Client: The target is a glycosyltransferase from Actinomycetota, possibly one domain of the full protein, and the binder is a nanobody.
Target sequence: MTSYGQRVSRVHLAIESVGRGTLKPSRLILWLDDPEAFRALPRELVRLQARGLEVRLTENLGPHTKYYPYVASLQAHHLPLVTADDDIVYPRRWLHALYASYLAHPLDISCHWANRVKTGDNTIADYAQWLPCRSTEPRSDHFALGVSGVIYPPMMLDALARLGTRFTVVSPTADDIWLHWAALQTGLHIRQVSKTPRHFPLIPGTQQVTLRAGNVEQNGNDRWISGLYTAEDLQLLTAVPTRG
Starting binder, the first baseline: QVQLVESGGGSVQAGGSLRLSCAASGTTLSDYFMGWFRQAPGKEREGVAALDSRSGKTYYADSVKGRFTVSLDNAKNTVYLQMNSLKPEDTALYYCAAIFFNDNSPTEFNFQRYWGQGTQVTVSA

Predicted complex (target, then binder):
Amino acid sequence: MTSYGQRVSRVHLAIESVGRGTLKPSRLILWLDDPEAFRALPRELVRLQARGLEVRLTENLGPHTKYYPYVASLQAHHLPLVTADDDIVYPRRWLHALYASYLAHPLDISCHWANRVKTGDNTIADYAQWLPCRSTEPRSDHFALGVSGVIYPPMMLDALARLGTRFTVVSPTADDIWLHWAALQTGLHIRQVSKTPRHFPLIPGTQQVTLRAGNVEQNGNDRWISGLYTAEDLQLLTAVPTRG
Amino acid sequence: QVQLVESGGGSVQAGGSLRLSCAASGTTLSDYFMGWFRQAPGKEREGVAALDSRSGKTYYADSVKGRFTVSLDNAKNTVYLQMNSLKPEDTALYYCAAIFFNDNSPTEFNFQRYWGQGTQVTVSA
Repeated sequence: MTSYGQRVSRVHLAIESVGRGTLKPSRLILWLDDPEAFRALPRELVRLQARGLEVRLTENLGPHTKYYPYVASLQAHHLPLVTADDDIVYPRRWLHALYASYLAHPLDISCHWANRVKTGDNTIADYAQWLPCRSTEPRSDHFALGVSGVIYPPMMLDALARLGTRFTVVSPTADDIWLHWAALQTGLHIRQVSKTPRHFPLIPGTQQVTLRAGNVEQNGNDRWISGLYTAEDLQLLTAVPTRG
Repeated sequence: QVQLVESGGGSVQAGGSLRLSCAASGTTLSDYFMGWFRQAPGKEREGVAALDSRSGKTYYADSVKGRFTVSLDNAKNTVYLQMNSLKPEDTALYYCAAIFFNDNSPTEFNFQRYWGQGTQVTVSA
């Protein structure tokens, strides 16, 4: 999880929602990119540190800050990583559902909300045209949304570690695109844990930033998609299998 | 040019064993992420097993864990998939893949992915 600016004063609500769940994470890490915020933590975060929250300082990697510092911090990965946003109140079974899916399918990426990548006319359709997934089947054309949480298996984490910081060039503002592209390169499929995609409540006072970020990302997402995905990647995204 | 050539496919009865080989030419596999994939008719291609040649770490799909073993022989530049206790649901066209990541710098990215032609495995009841 990562947080910044005014959101640092409220991120404890998202952290508490994870901590009160039916399954507890072995580690819960908040990545900060502001040295001043790190030195002067809100009282609520200091209290959570006493209860086992890790608060760590790292470089500003934009949206990639929530996962990449963890990926880079280990020589090899043996545990799955769950990503979470700083502005969501998660339900009690949120982590349990992701982890149960990982245990059953250790080579799948699992999420609560996926969209289906739409293809046609030898192209990837505009991001805004992608529809919600209505299946629990694992597919390479499922696009996990980080806002509802995603669990990544160790194989994905080791691949992300080998890919390094290339995302700073090809997808600096869109971590979901980079993460889907990386999954596609390794052959990992994306599984939605339920037939109906799920959104969770936002923390009050974060709505303006989220709405603006969604609008900007929608336009910028097609730019990153057109520069990142190849003709071979498009073939992998089709519903019809191809012979190599 | 890099080529991957699979061999060792064939027909076997349930409970039998096969060993697939993937011989590489035109490159050395010592820095590759190696994968075995399979595709049954009407299904999407799925990952079966993988090996990180740099660390030696292996990964398995739940459906094959404990039955299949991936290994690398650096001297022969060949990756293997040992398949034991075969089931009819293991029937598929099996592919080898090699994935190279250049991790020197974000500005000197070199990503390469190679596929073999595939080898058929058929498991009869």
Every structure and every binding effect discussed here is computed by a model, and none has been measured in a laboratory.

Client: The first variant pairs p.Tyr59His in CDR2 with p.Arg113Tyr in CDR3. In the baseline, Tyr59 rests on the target's Met155 and Asp158 and hydrogen-bonds to that Asp158. Arg113 hydrogen-bonds to the target's Gln185 and forms salt bridges with its Glu232 and Asp233. Could the two changes give the binder a tighter hold on the target?

Consultant: No, a much looser hold is predicted, so the baseline stays. Residue numbers, incidentally, count straight along each chain rather than following an antibody scheme. The model settles on no reliable placement for this variant, so its new contacts can't be read. A likely factor is that tyrosine has no positive charge to offer the target's Glu232 and Asp233, but the two changes can't be separated.

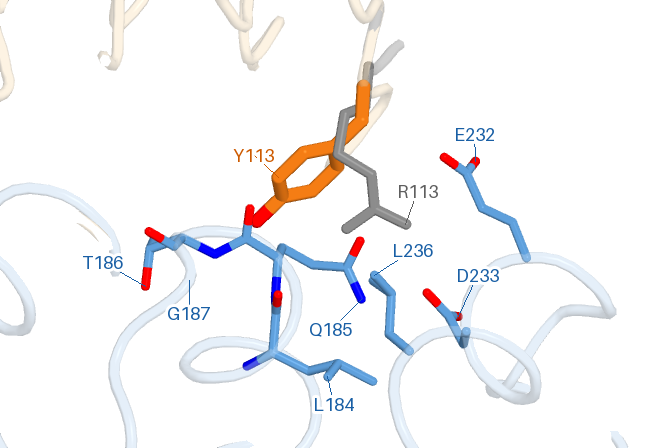
Close-up of p.Arg113Tyr laid onto the earlier design's pose, with the old side chain gray, the new one orange and target residues, including Gln185, Glu232 and Asp233, blue. Each close-up shows one of several predicted models, with close polar atoms joined by dashes; the description keeps to bonds found in a majority of the models.

Client: Next is p.Lys57Glu alone, in CDR2. Lys57 forms a salt bridge with the target's Asp158, and its side chain hydrogen-bonds to the backbone of the target's His77. How is binding affected?

Consultant: Negatively, and by a large margin in the prediction. The baseline is unchanged. No trustworthy pose comes out for Glu57. The probable reason is charge: glutamate would put a negative group where a positive one had been paired with the target's Asp158.

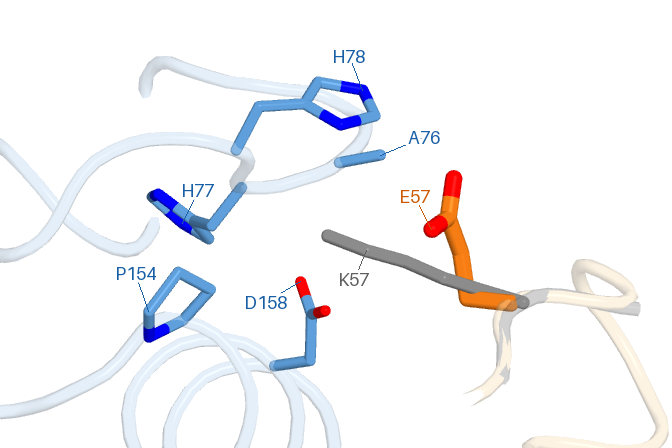
Close-up of p.Lys57Glu laid onto the earlier design's pose, near the target's His77, His78 and Asp158.

Client: Now three CDR3 changes together: p.Phe109Leu, p.Phe111Val and p.Arg113Lys. Phe109 packs against the target's Leu163, Arg166 and Trp181, and Phe111 against its Trp181 and Gln185. Arg113 has the contacts already described. Would this variant bind the target any differently from the baseline?

Consultant: Yes, more strongly, according to the prediction, and it becomes the new baseline. Leu109 now sits among the target's Arg166, Val170, Trp178 and Trp181. Val111 keeps both of its predecessor's contacts. Lys113 lies along the target's Gln185, though the salt bridges no longer appear in this model. Perhaps smaller aliphatic side chains suit this tryptophan-lined patch better than two phenylalanines, but the gain belongs to the trio, not to any one member.

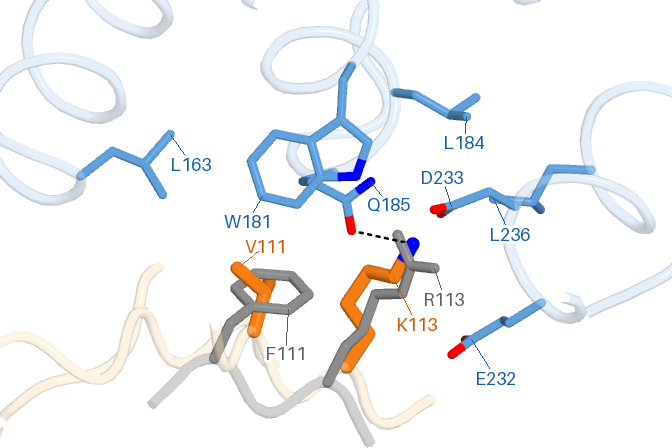
Close-up of p.Phe111Val and p.Arg113Lys, with the target's Trp181, Gln185, Glu232 and Asp233.

Client: On that baseline, take p.Arg54Tyr in CDR2. Arg54 lies against the target's Arg162, two positive charges side by side. Is the binder improved by replacing it?

Consultant: It appears not; predicted binding worsens greatly, and the baseline holds. Tyr54 has no dependable pose. Removing the like charge might have been expected to help, and the contacts don't explain why it doesn't.

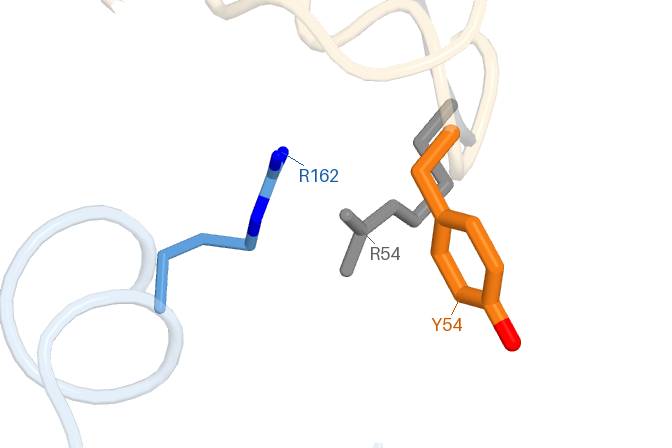
Close-up of p.Arg54Tyr beside the target's Arg162.

Client: Then p.Phe101Ile with p.Asp103Thr, both in CDR3. Phe101 packs on the target's Ala159, Arg162 and Leu163. Asp103 only grazes the target's Arg162 and Arg166. Can this pair be regarded as beneficial for engagement of the target?

Consultant: No, it is predicted to be detrimental, though less drastically than the losses so far. The baseline stays. Ile101 still meets the target's Arg162 and Leu163 but no longer its Ala159, while Thr103 leans on the target's Arg162. One plausible cost is the loss of a negative charge near two target arginines. The pair doesn't show which change matters more.

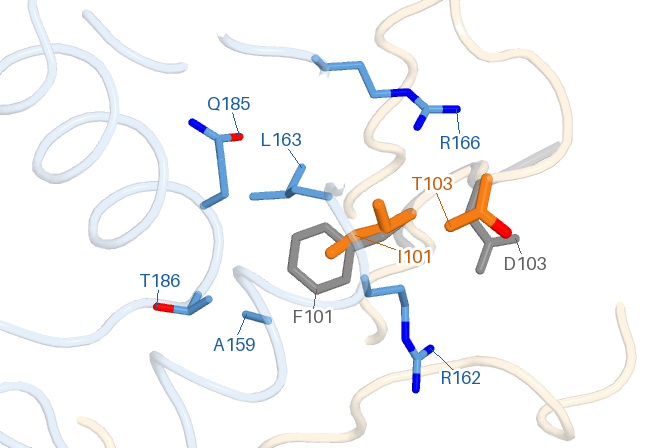
Close-up of p.Phe101Ile and p.Asp103Thr, with the target's Ala159, Arg162, Leu163 and Arg166.

Client: Back to CDR2, with p.Tyr59Pro alone. In the current baseline, Tyr59 packs on the target's Pro154 and Met155 and hydrogen-bonds to its Asp158. How does the change alter affinity for the target?

Consultant: It probably lowers it, and the predicted drop is large. The baseline is kept. Pro59 can't be placed with confidence. Proline's side chain can't form a hydrogen bond, so the link to the target's Asp158 would go, and the aromatic ring with it.

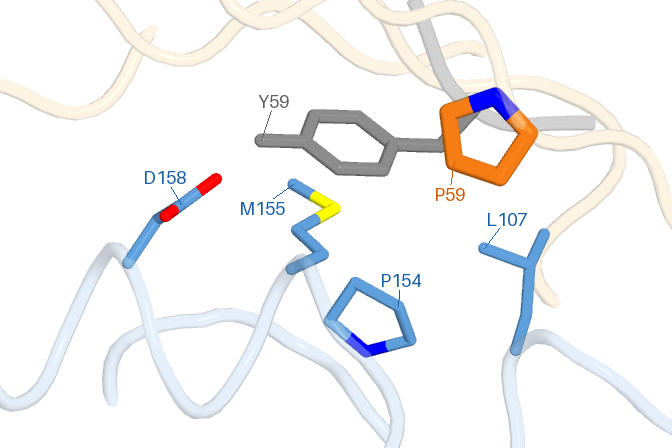
Close-up of p.Tyr59Pro near the target's Pro154, Met155 and Asp158.

Client: The next variant joins p.Phe33Leu in CDR1 to p.Asp52Arg in CDR2. Phe33 packs on the target's Met155, Asp158 and Arg162. Asp52 has a salt bridge with the target's Arg162, although the target's Asp158 is also close by. Could this give a tighter hold?

Consultant: No, a far looser one is predicted, and the baseline remains. The model offers no firm pose for either new residue. Arg52 would swap an attraction to the target's Arg162 for a repulsion, which probably contributes; the share due to Leu33 is unknown.

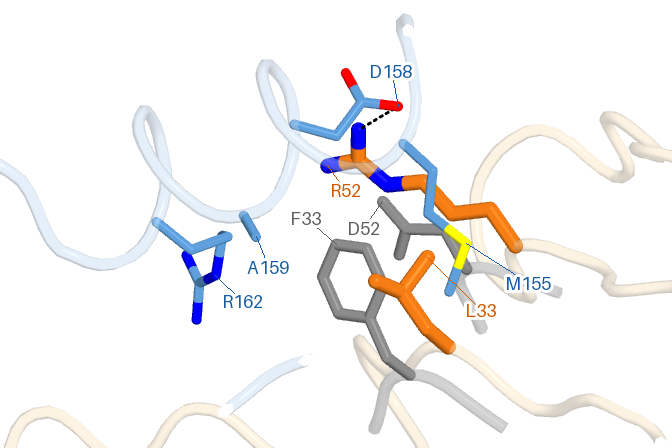
Close-up of p.Phe33Leu and p.Asp52Arg, with the target's Met155, Asp158, Ala159 and Arg162.

Client: Consider p.Ser55Thr in CDR2 with p.Glu108Val in CDR3. Ser55 has no lasting contact with the target. Glu108 hydrogen-bonds to the target's Arg166 through its backbone. How is binding affected?

Consultant: Positively, in the prediction, so this variant is the new baseline. Thr55 still has no steady contact, and Val108 keeps the same backbone hydrogen bond. The listed contacts therefore don't account for the gain, nor do they say which change brings it.

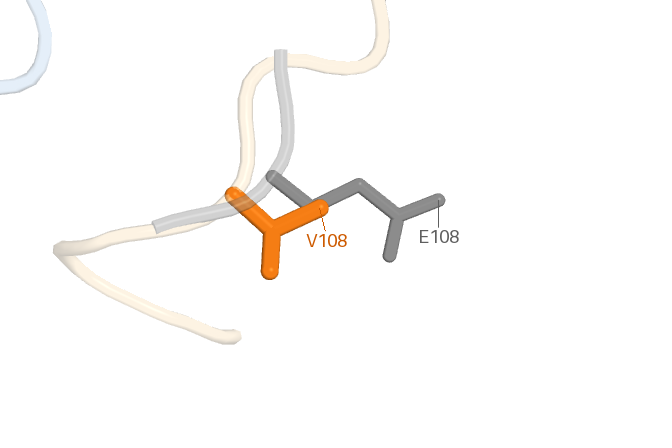
Close-up of p.Glu108Val, where no target residue is close enough to be drawn.

Client: On the updated baseline, p.Asn102Asp is tried alone in CDR3. Asn102 makes a backbone hydrogen bond to the target's Arg166. Would the binder engage the target any differently?

Consultant: Yes, more strongly, as modelled, and the baseline moves to this variant. The backbone hydrogen bond is no longer seen, and Asp102 sits only at the edge of the target's Arg166. A negative charge near that arginine may more than make up for the lost bond.

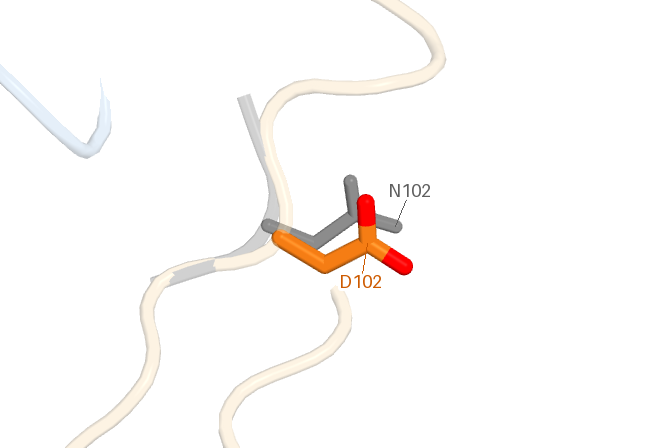
Close-up of p.Asn102Asp, where no target residue is close enough to be drawn.

Client: Now p.Phe101Ile returns, this time with p.Ser105Asn and with Asp103 left in place. Phe101 packs on the target's Ala159, Arg162 and Leu163, and Ser105 makes a backbone hydrogen bond to its Arg166. Is the binder improved?

Consultant: It appears so; stronger binding is predicted, and this becomes the baseline. Ile101 keeps all three contacts, and Asn105 keeps the backbone bond. Elsewhere, the binder's Glu44 now reaches the target's Arg139, and Asp103 packs on its Arg162. Isoleucine seems able to fill the greasy role of phenylalanine here, but the gain can't be divided between the two changes.

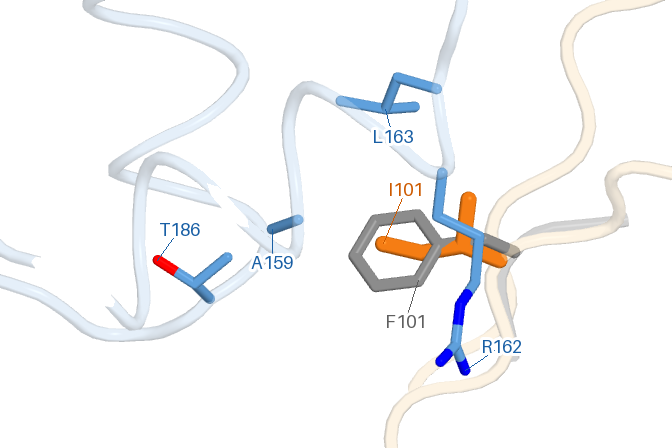
Close-up of p.Phe101Ile with the target's Ala159, Arg162, Leu163 and Thr186.

Client: A triple variant follows: p.Asp31Tyr and p.Phe33Val in CDR1, and p.Val111Phe in CDR3. Asp31 makes a backbone hydrogen bond to the target's Arg162. Phe33 packs on the target's Asp158, Ala159 and Arg162, and Val111 on its Trp181 and Gln185. Can this be regarded as beneficial?

Consultant: No, it is predicted to be strongly detrimental, and the baseline stands. None of the three new residues has a pose worth interpreting. Valine is smaller than phenylalanine and has no ring, so Val33 may cover the target's Arg162 less well, but any of the three could be responsible.

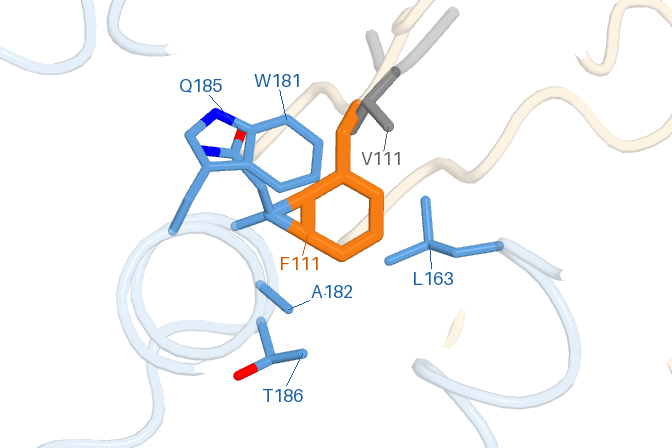
Close-up of p.Val111Phe near the target's Leu163, Trp181 and Gln185.

Client: Next, p.Phe33Tyr in CDR1 with p.Ile99Thr in CDR3. Phe33 has the contacts just given, and Ile99 packs on the target's Thr186. How does the pair change affinity?

Consultant: It probably lowers it, again by a wide predicted margin, so the baseline is retained. The new contacts can't be resolved. Both changes add a hydroxyl group where a purely nonpolar side chain had been packing, which may be unwelcome; their effects remain entangled.

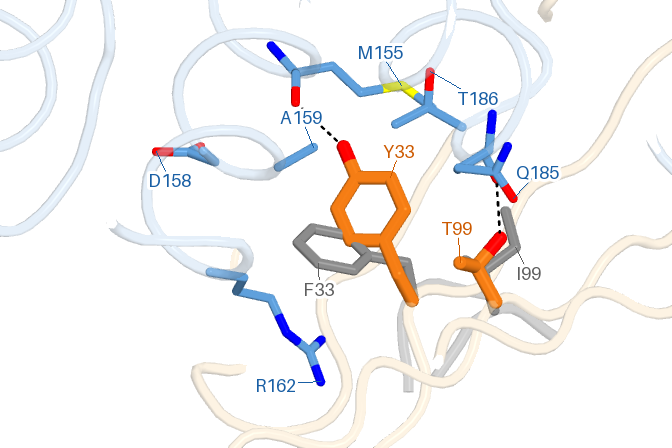
Close-up of p.Phe33Tyr and p.Ile99Thr, with the target's Asp158, Ala159, Arg162 and Thr186.

Client: Then p.Ile101Ala with p.Asp103Ser, both in CDR3. Ile101 packs on the target's Ala159, Arg162 and Leu163, and Asp103 on its Arg162. Could the smaller pair give a tighter hold?

Consultant: No, the hold is predicted to be much looser, and the baseline doesn't change. The pose is too uncertain to show new contacts. Alanine offers less nonpolar surface and serine no negative charge, so either loss, or both, could be at work.

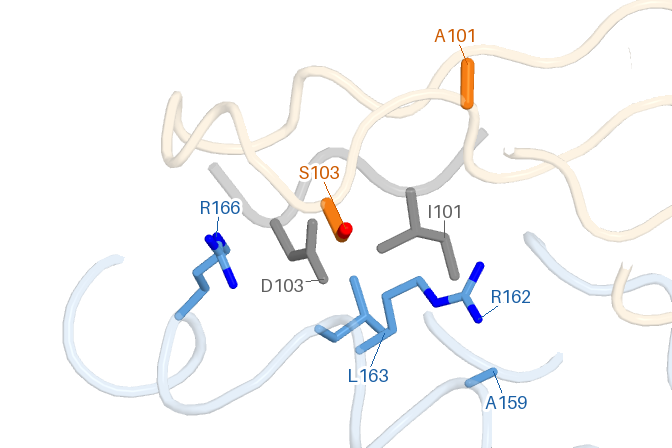
Close-up of p.Ile101Ala and p.Asp103Ser laid onto the earlier design's pose, near the target's Ala159, Arg162 and Leu163.

Client: Last, p.Asp102Glu with p.Asp103Gln in CDR3. Asp102 lies at the margin of the target's Arg166, and Asp103 packs on its Arg162. How is binding affected?

Consultant: Negatively, with a large predicted loss, so the baseline is final. Glu102 and Gln103 both touch the target's Arg162 only lightly. Asn105 loses its backbone bond to the target's Arg166, and Glu44 its hydrogen bond to the target's Ser140. Small gains by Phe33, Tyr59 and Asp62 evidently don't compensate. Glutamine's lack of charge may matter, though Glu102 could share the blame.

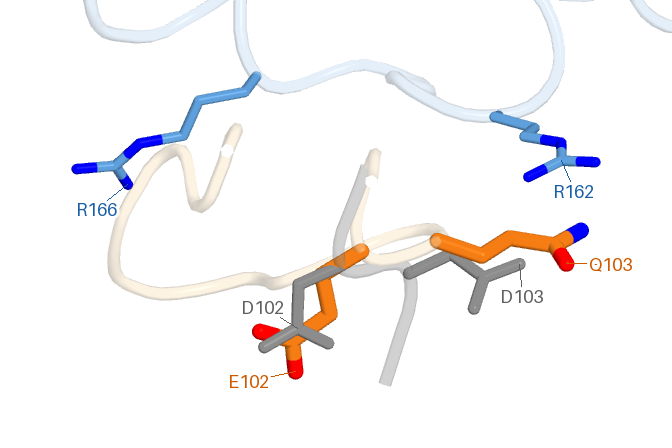
Close-up of p.Asp102Glu and p.Asp103Gln, with the target's Arg162 and Arg166.

Client: Which design is the overall best, and what does it teach about this target?

Consultant: It is the variant that brought in p.Phe101Ile and p.Ser105Asn, on top of the earlier accepted changes. It is predicted to bind far more strongly than the starting design.
Final binder: QVQLVESGGGSVQAGGSLRLSCAASGTTLSDYFMGWFRQAPGKEREGVAALDSRTGKTYYADSVKGRFTVSLDNAKNTVYLQMNSLKPEDTALYYCAAIFIDDNNPTVLNVQKYWGQGTQVTVSA

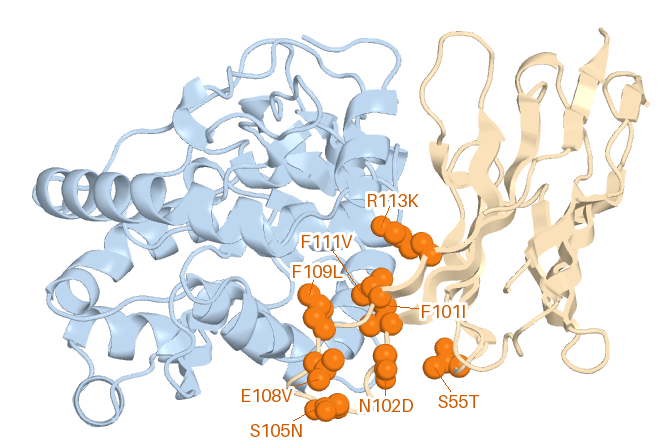
The whole final complex, with the target pale blue, the binder pale orange and the side chains that differ from the start shown as orange spheres.

Client: What does this target want from a binder?

Consultant: The predictions favor matching its charges and covering its helices with nonpolar side chains. Position 57 needs a positive charge for the target's Asp158, and Tyr59 should stay to hydrogen-bond with that same residue. Position 113 also favors a positive charge: lysine is accepted within a winning trio, and the final model shows it bridging to the target's Asp233.

Around the target's Arg162 and Arg166, negative charge is favored. Keep Asp52 and Asp103, and prefer Asp102 to asparagine. Threonine, serine and glutamine at 103 all appear in losing variants, though never alone. Arg54 is the exception to simple charge matching; keep it, even though the contacts don't say why.

For nonpolar packing, keep Phe33, since leucine, valine and tyrosine all occur in losing combinations. Isoleucine suits 99 and 101, while leucine at 109 and valine at 111 suit the patch around the target's Trp181. Avoid reversing charge at 57, and be wary of shrinking 101 to alanine or adding polarity at 99, though those last two warnings rest on paired changes.